Substitutions in a nanobody against a histidine phosphatase family protein

The surface this nanobody covers combines a helix, the leucine-bearing loop that follows it, and neighboring strands, with hydrophobic side chains lying beside polar ones. It belongs to a histidine phosphatase family protein from Chloroflexota.

Target sequence: MLKVKIKKDIFEHMLEELYLIRHAAPDRSIKTPYNIHPGPPLTSDGRQEALQTAVWLQDRGIEHLFASPFERTRETADIIVDWLAMPFTYINTLREGAPGETMDQIRARMAGLFAQLDNGLLRRVVLISHGAPIRALLQHTTQDRIDLSTHNYDSGNNTPTSGVWHGIRDVTSWSWELAFHPVRELV

Starting nanobody: EVQLVESGGGVVQPGGSLRLSCAASGFTISDSFTYWYRQAAGIERELIASIGVGDVPLYVDSVKGRFTISRDNSENTMYLQMNSLRAEDTGLYYCATLRVEGGRSTMVWGQGTLVTVSS

Predicted complex (target, then binder):
Amino acid sequence: MLKVKIKKDIFEHMLEELYLIRHAAPDRSIKTPYNIHPGPPLTSDGRQEALQTAVWLQDRGIEHLFASPFERTRETADIIVDWLAMPFTYINTLREGAPGETMDQIRARMAGLFAQLDNGLLRRVVLISHGAPIRALLQHTTQDRIDLSTHNYDSGNNTPTSGVWHGIRDVTSWSWELAFHPVRELV
Amino acid sequence: EVQLVESGGGVVQPGGSLRLSCAASGFTISDSFTYWYRQAAGIERELIASIGVGDVPLYVDSVKGRFTISRDNSENTMYLQMNSLRAEDTGLYYCATLRVEGGRSTMVWGQGTLVTVSS
Repeated sequence: MLKVKIKKDIFEHMLEELYLIRHAAPDRSIKTPYNIHPGPPLTSDGRQEALQTAVWLQDRGIEHLFASPFERTRETADIIVDWLAMPFTYINTLREGAPGETMDQIRARMAGLFAQLDNGLLRRVVLISHGAPIRALLQHTTQDRIDLSTHNYDSGNNTPTSGVWHGIRDVTSWSWELAFHPVRELV
Repeated sequence: EVQLVESGGGVVQPGGSLRLSCAASGFTISDSFTYWYRQAAGIERELIASIGVGDVPLYVDSVKGRFTISRDNSENTMYLQMNSLRAEDTGLYYCATLRVEGGRSTMVWGQGTLVTVSS
């Protein structure tokens, strides 16, 4: 028979919206290596940040949540899924950048995850991850056109803790907005 | 060489069951993103089930609760268990995998196995 060009997949792209969420504030007083699993847990302030994010996510038609297996992302996810009463799954692809892992390597795994989601069956998905994987996905989906120079938060991160990048499929690309930033200031 | 070979298609009565197999060679199926598609006569090929992201099985609404996707690492094989079959499930069933190289993705297809649901 024919060896050939596999016909282009004609199934409609289902993925319409992505919500990229950085874990809430971690307890940096804990002497656990930050970038080796499991990493430190959240602070009580971090748990309050995660709850603010959970409330913000309500009623947005989110179909599934995927989270990094690190402790700080696990705890952030637990608070959000408890509030939203929705299914979630851990996936290692969302993990923190490892010692010696380059940005190109992080981008490669995040591009792979995006391709699977984009070729899959979900329309609106939450990804709970870390600064570098989130930046990689923002850059990949905009072909490096996104301007992150005005987004500099604690430790030089492009995403604040428990902050939400909301992405919507545009005509030829993706449009992103940092749509939520929890209130961290007390009195 | 990366290959996928479907089997297990056949003729079954409405309400019956079939189990499709997708044997993989040239790669490890548990490390890959894999899909089931079907194509009815005169209709474009459609994605009906997937397993890949976090090993989460996902389905289109028309097969939810009736079809189950799974895999067996020791046999390097993916399965589609189809229960409560309907005439509208008749078609060619393809398995596929998504390969990602340098930020580019392509689909690799099997040749398909025919399922006919008729009284």

The structures here are computed, so every effect on binding is a prediction rather than a measurement. Numbering runs sequentially along each chain, not by an antibody scheme.

At the start, the binder's CDR1 and CDR3 rest on the helix, its CDR2 stretches from the strands to the loop, and its framework residues Leu47 and Val60 meet target Leu121. Each variant is made from, and compared with, the best design so far, the incumbent.

1. Does leucine in place of Gly52, in CDR2, disrupt the binder's association with the target? No, association is predicted to be promoted. Glycine only grazes target Gln116, whereas leucine lies against target Phe66. The pose shifts, bringing binder Phe33 onto target Leu113 and Leu117 and letting binder Tyr35 hydrogen-bond to the Gln116 backbone. The gain may owe as much to this reseating as to leucine itself. This variant becomes the incumbent.

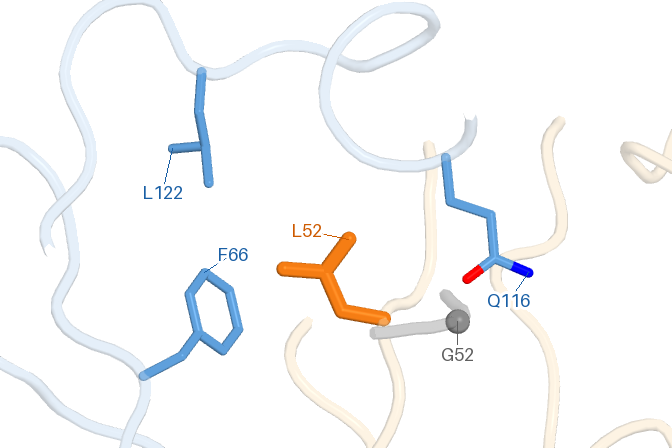
Leucine (orange) in place of Gly52 (gray), with target Phe66, Gln116 and Leu122 (blue). Dashes in these pictures mark polar contacts in a single prediction; a bond that most other predictions lack is treated as absent in the text.

2. Does asparagine in place of Tyr35, in CDR1, make the association less stable? No, computed stability is about the same. Tyrosine bonds to the backbone of target Gln116 and leans on target Asn119. In a shifted pose, asparagine bonds to the Asn119 backbone instead, while binder Tyr37 loses its hydrogen bond to that residue. The new bond perhaps offsets the losses. The incumbent stays.

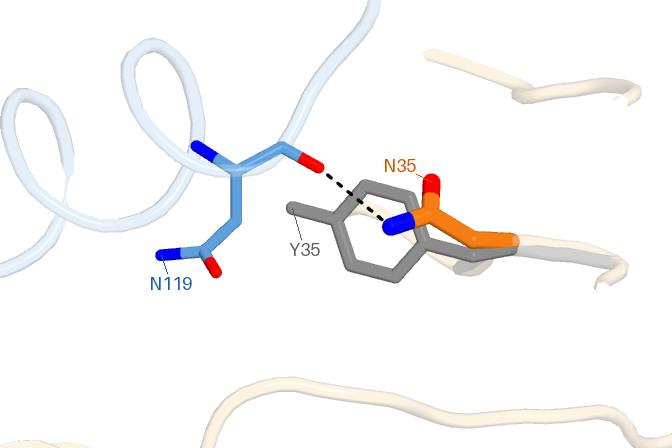
Asparagine in place of Tyr35 beside target Asn119, with the old binder laid onto the new pose.

3. Assume lysine is introduced in place of Met107, in CDR3. Is binding predicted to drop? No, it is predicted to rise. Methionine hardly reaches target Asn119, but lysine hydrogen-bonds to it and forms a salt bridge with target Glu12. A flexible chain with a charged tip seems better suited to these polar neighbors, and Lys107 is carried forward.

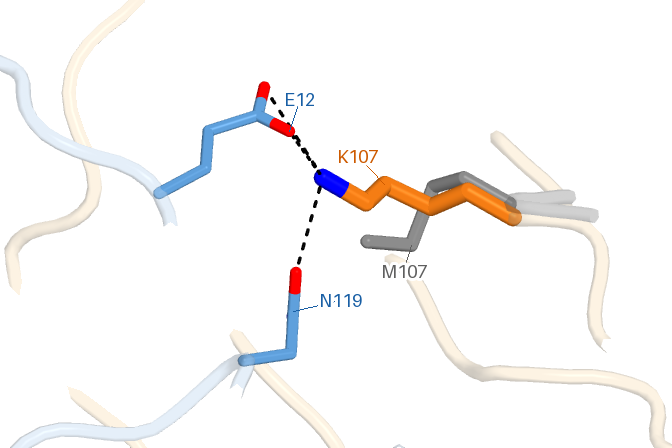
Lysine in place of Met107, with target Glu12 and Asn119.

4. Would swapping the incumbent for a variant with alanine in place of Leu58, in CDR2, improve our hit? No, the prediction is a setback. Leucine touches target Leu121 and Leu122, alanine only Leu121. Binder Leu52 picks up Leu122, but the binder loses Tyr37's bond to target Asn119 and Lys107's salt bridge. In this setting, the exchange apparently costs more than it returns, so Leu58 stays.

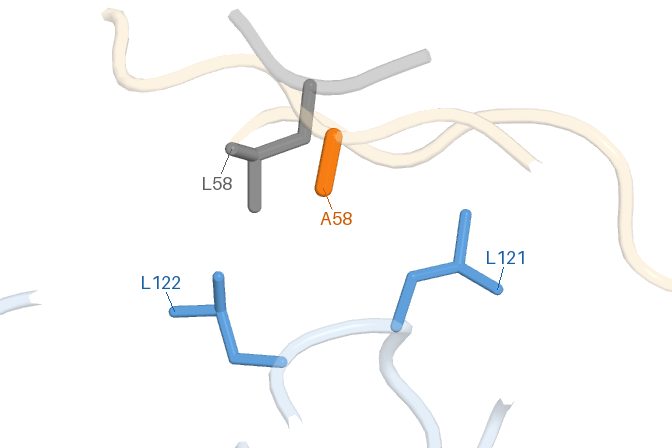
Alanine in place of Leu58, with target Leu121 and Leu122.

5. Would tryptophan in place of Leu58 leave the nanobody binding any differently from the incumbent? Yes, it is expected to bind far more weakly. Leucine fits against target Leu121 and Leu122, while the tryptophan variant cannot be placed reliably on the target. The rigid ring may be too bulky here, though there are no dependable contacts to confirm it. The incumbent stands.

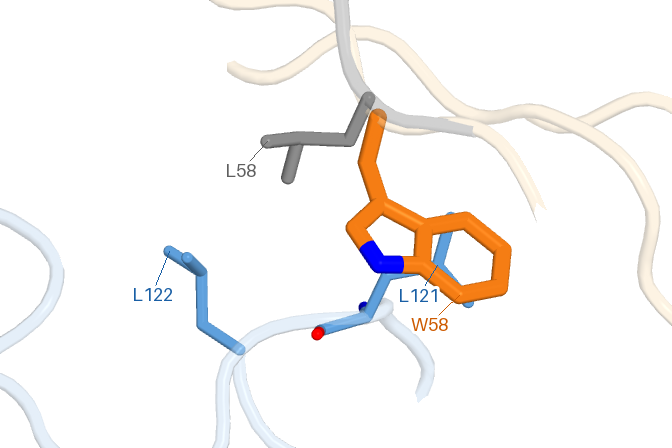
Tryptophan in place of Leu58, laid onto the earlier design's pose, with target Leu121 and Leu122.

6. If we put tyrosine in place of Gly54, in CDR2, do we lose affinity? Yes, predicted affinity falls. Glycine brushes target Thr89; tyrosine settles against target Tyr90, but binder Val56 comes away from target His64. Glycine permits backbone shapes that other residues resist, so the new contact may come at the loop's expense. We keep Gly54.

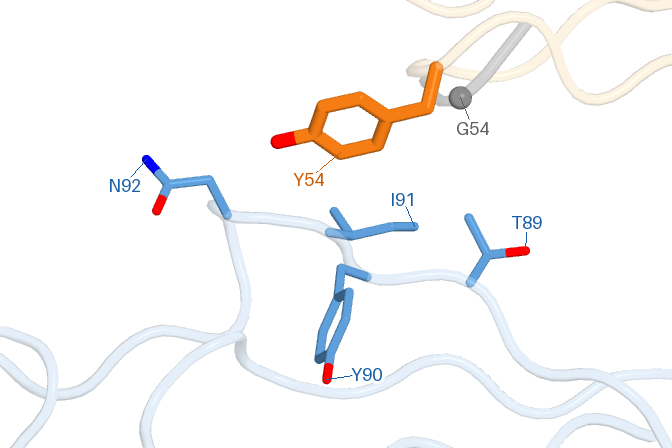
Tyrosine in place of Gly54, with target Thr89, Tyr90, Ile91 and Asn92.

7. Does histidine in place of Tyr59, in CDR2, disrupt the association? No, modeled association is essentially unaffected. Either ring only skims target Leu121, which suggests that this side chain contributes little. Binder Val60 gains contact with Leu121, to no evident benefit, and the incumbent is unchanged.

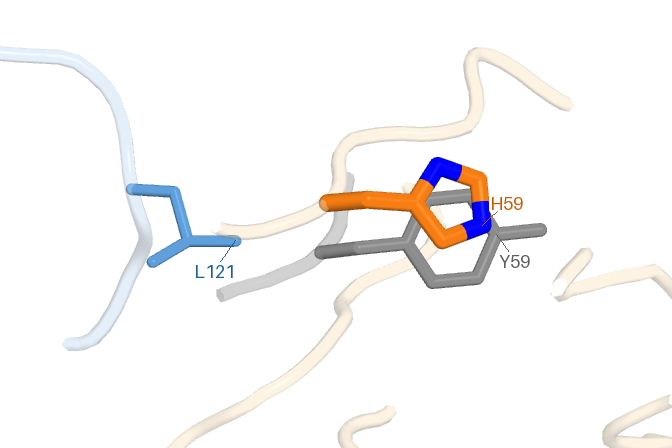
Histidine in place of Tyr59, near target Leu121.

8. Does threonine in place of binder Tyr35 make the association less stable? Yes, it is predicted to become less stable. Threonine makes no lasting contact, giving up tyrosine's hold on target Asn119 and the Gln116 backbone. The pose shifts, and although binder Val56 gains target Thr89, binder Phe33 leaves target Leu113 and Leu117, and binder Tyr37 loses Asn119. Since asparagine is tolerated here, reaching the target's backbone probably matters more than having a ring. Tyr35 stays.

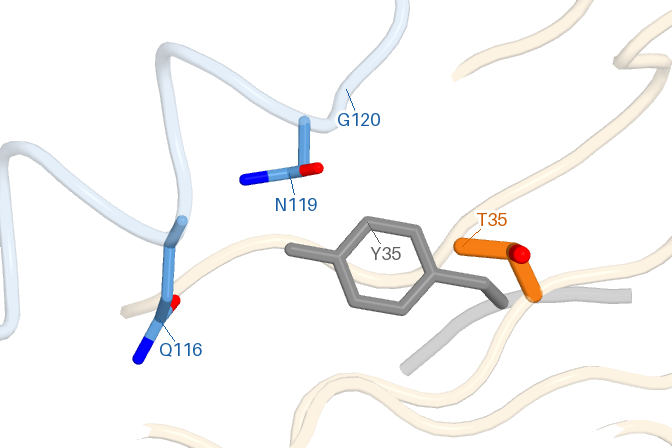
Threonine in place of Tyr35, with target Gln116, Asn119 and Gly120.

9. Assume aspartate is introduced in place of Arg99, in CDR3. Is binding predicted to drop? No, it is predicted to rise. Neither residue keeps up any contact with the target, and binder Lys107 even loses its salt bridge to target Glu12. The contacts do not explain the gain, but Asp99 joins the incumbent.

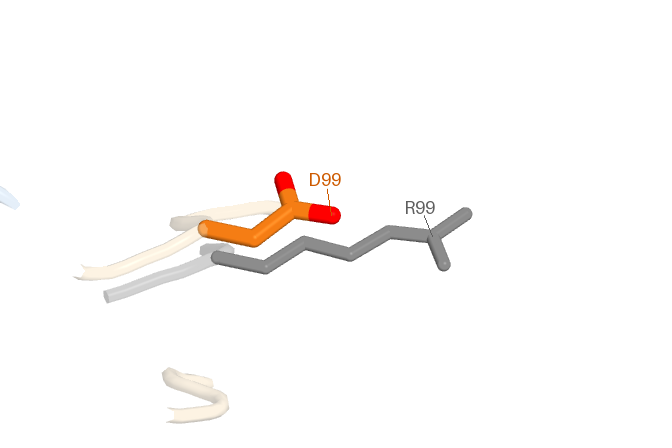
Aspartate in place of Arg99, with no target residue close enough to draw.

10. Would a variant with glycine in place of Leu52, methionine in place of Val53, threonine in place of Pro57 and alanine in place of Leu58, all in CDR2, improve our hit? Yes, the prediction is an improvement. Position 52 gives up target Phe66, methionine keeps valine's contact with target Ile91, position 57 stays off the interface, and alanine retains target Leu121 without Leu122. Elsewhere, binder Ser32 now hydrogen-bonds to target Gln116, binder Val56 reaches Phe66, and binder Val60 meets target His13, while binder Phe33 leaves target Ile91 and Leu113. Gly52 and Ala58 each fare worse than leucine in earlier comparisons, so their effects seem to depend on their neighbors. No single substitution can take the credit, and all four are carried forward.

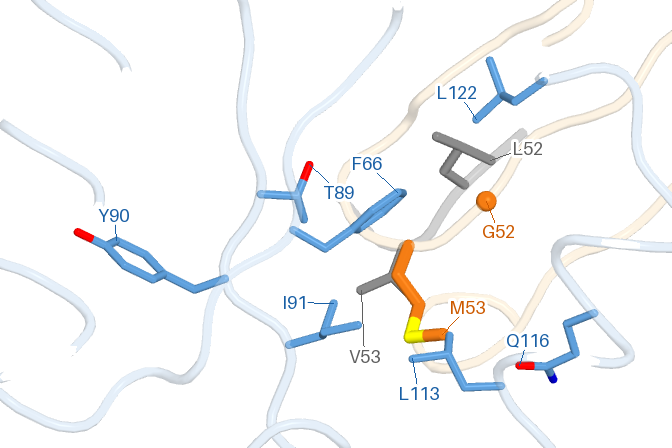
Methionine in place of Val53 and glycine in place of Leu52, with target residues including Phe66, Ile91, Leu113 and Gln116.

11. Would phenylalanine in place of Met53, threonine in place of Gly54, tyrosine in place of Val56 and phenylalanine in place of Tyr59 leave the nanobody binding any differently? Yes, it is expected to bind more weakly. Within CDR2, Phe53 adds target Leu113 to Ile91, and Tyr56 adds target Leu122 to His64 and Phe66. Binder Thr54 loses glycine's faint touch on target Thr89, position 59 remains marginal, and binder Val60 leaves target His13. The added bulk may unsettle the fit, though the blame cannot be apportioned. The incumbent stays.

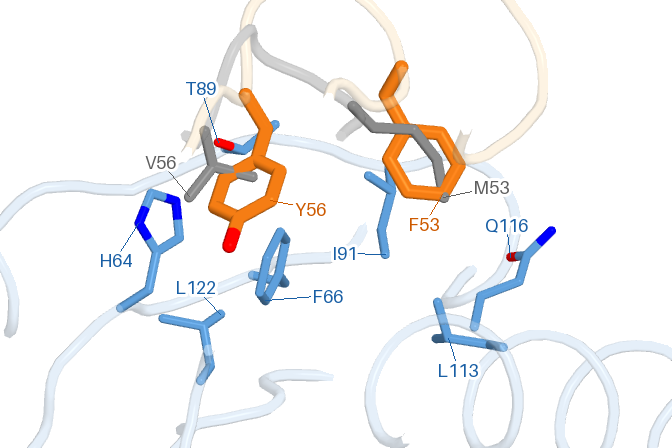
Phenylalanine in place of Met53 and tyrosine in place of Val56, with target residues including His64, Phe66, Ile91, Leu113 and Leu122.

12. If we put tyrosine in place of Ser32 and asparagine in place of Tyr35 in CDR1, valine in place of Ser50 in CDR2, and isoleucine in place of Gly103 in CDR3, do we lose affinity? Yes, predicted affinity falls steeply. Position 32 trades its hydrogen bond to target Gln116 for packing, and position 35 moves its backbone bond from Gln116 to target Asn119. From previously marginal positions, valine engages target Gly120 and Leu121, and isoleucine target Ala111. Binder Phe33 gains a backbone hydrogen bond to Gln116 and binder Met53 reaches target Leu113, but the binder's Tyr37, Val60 and Val100 lose target Asn119, His13 and Gly112, respectively. The new contacts apparently cannot replace the old, though no single cause is isolated. None of these substitutions is kept.

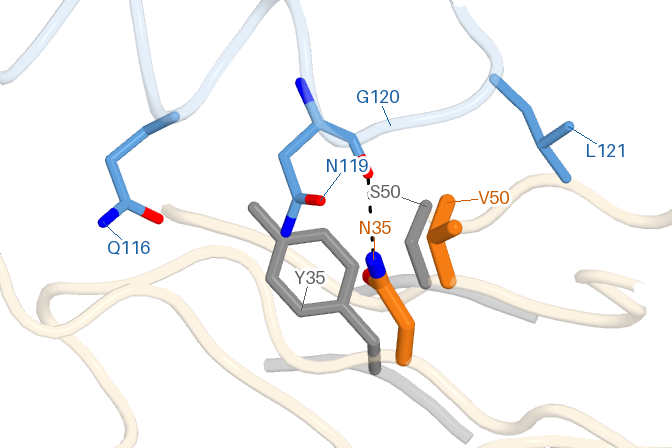
Asparagine in place of Tyr35 and valine in place of Ser50, with target Gln116, Asn119, Gly120 and Leu121.

13. Does isoleucine in place of binder Ala58 disrupt the association? Yes, association is predicted to suffer. Alanine touches only target Leu121; isoleucine adds Leu122, but binder Val60 parts from target His13. Leucine outperforms alanine in the earlier CDR2, so the preference here probably depends on both side-chain shape and the surrounding loop. Ala58 stays.

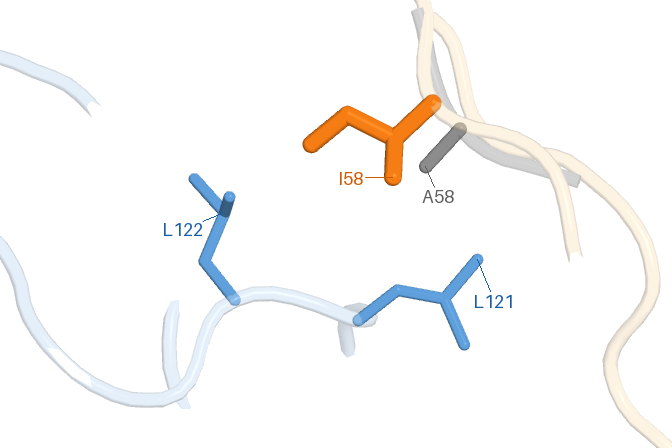
Isoleucine in place of Ala58, with target Leu121 and Leu122.

14. Does isoleucine in place of Val100, in CDR3, make the association less stable? No, computed stability is about the same. Both branched side chains lie on the target helix at Gly112 and Gln116, and the extra carbon finds no new partner. We keep Val100.

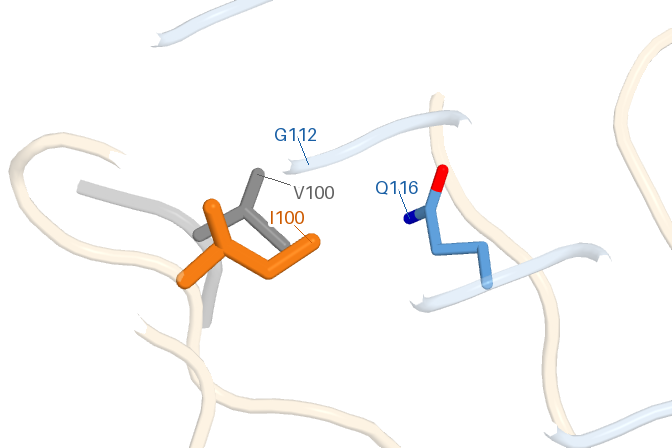
Isoleucine in place of Val100, with target Gly112 and Gln116.

15. Assume glutamine is introduced in place of Val56, in CDR2. Is binding predicted to drop? No, it is predicted to stay level. Glutamine rests on target His64 and Phe66 just as valine does, its methylene groups perhaps supplying similar packing. The incumbent stands.

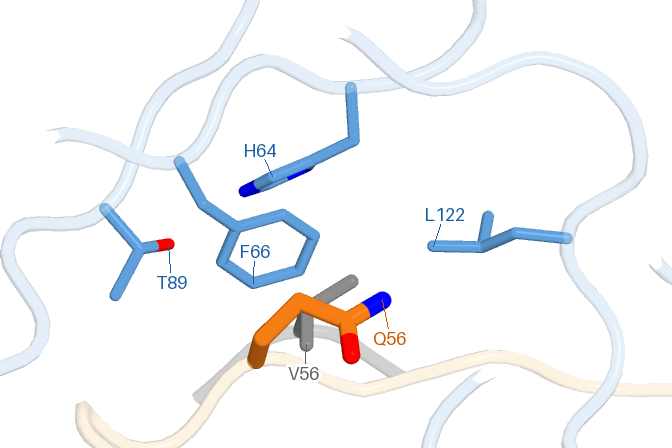
Glutamine in place of Val56, with target His64, Phe66, Thr89 and Leu122.

16. Would swapping the incumbent for a variant with tyrosine in place of Phe33, in CDR1, improve our hit? No, a setback is predicted. The ring keeps target Gln116 and Leu117 but loses Phe66. Binder Val56 gains target Thr89, while binder Val60 loses target His13. A hydroxyl is costly to bury without a partner, which may explain the result in such hydrophobic surroundings. Phe33 stays.

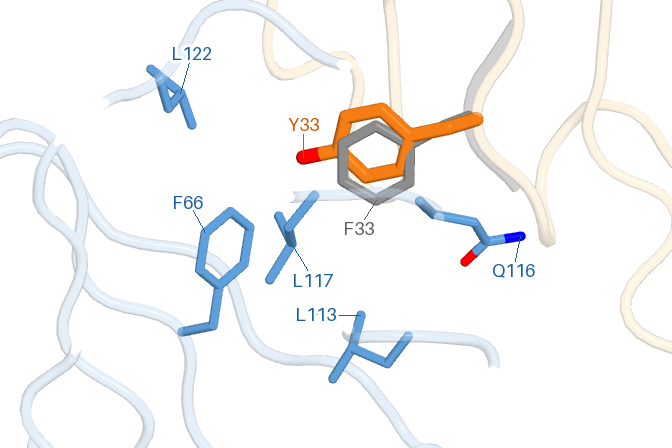
Tyrosine in place of Phe33, with target Phe66, Leu113, Gln116, Leu117 and Leu122.

The best design overall is variant 10, which is predicted to bind far better than the start and has a confidently modeled interface. It differs from the starting nanobody by Met53, Thr57, Ala58, Asp99 and Lys107.

Final nanobody: EVQLVESGGGVVQPGGSLRLSCAASGFTISDSFTYWYRQAAGIERELIASIGMGDVTAYVDSVKGRFTISRDNSENTMYLQMNSLRAEDTGLYYCATLDVEGGRSTKVWGQGTLVTVSS

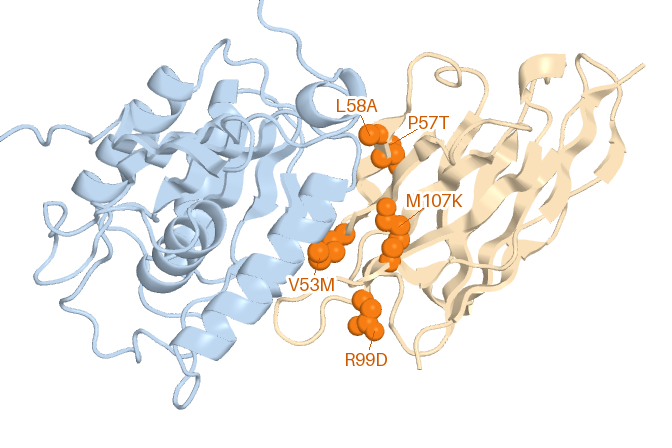
The whole final complex, with the target pale blue, the binder pale orange, and side chains that differ from the start as orange spheres.

What, then, does this target want? Around its Gln116 and Asn119, the predictions favor hydrogen-bonding partners: the binder's Ser32, Tyr37 and Lys107, and a residue at 35 that reaches the target backbone, as tyrosine and asparagine do. Along the helix, they favor nonpolar cover from binder Phe33, Leu98 and valine or isoleucine at 100. Aspartate is preferred to arginine at binder position 99, for reasons the contacts leave open.

Over the strands, the favored binder sets Met53 on target Ile91, keeps its own Gly54, and uses valine or glutamine at 56 against target His64 and Phe66. Its Leu47, Ala58 and Val60 gather around target Leu121. Val60 also reaches target His13, a contact lost in every less favorable variant of the final design, though that does not prove it is the cause.

The predictions argue against tyrosine at binder positions 33 and 54, threonine at 35, and tryptophan or, in the final loop, isoleucine at 58. Above all, they favor judging CDR2 as a whole, since a larger side chain there often gains one contact while a neighbor loses another.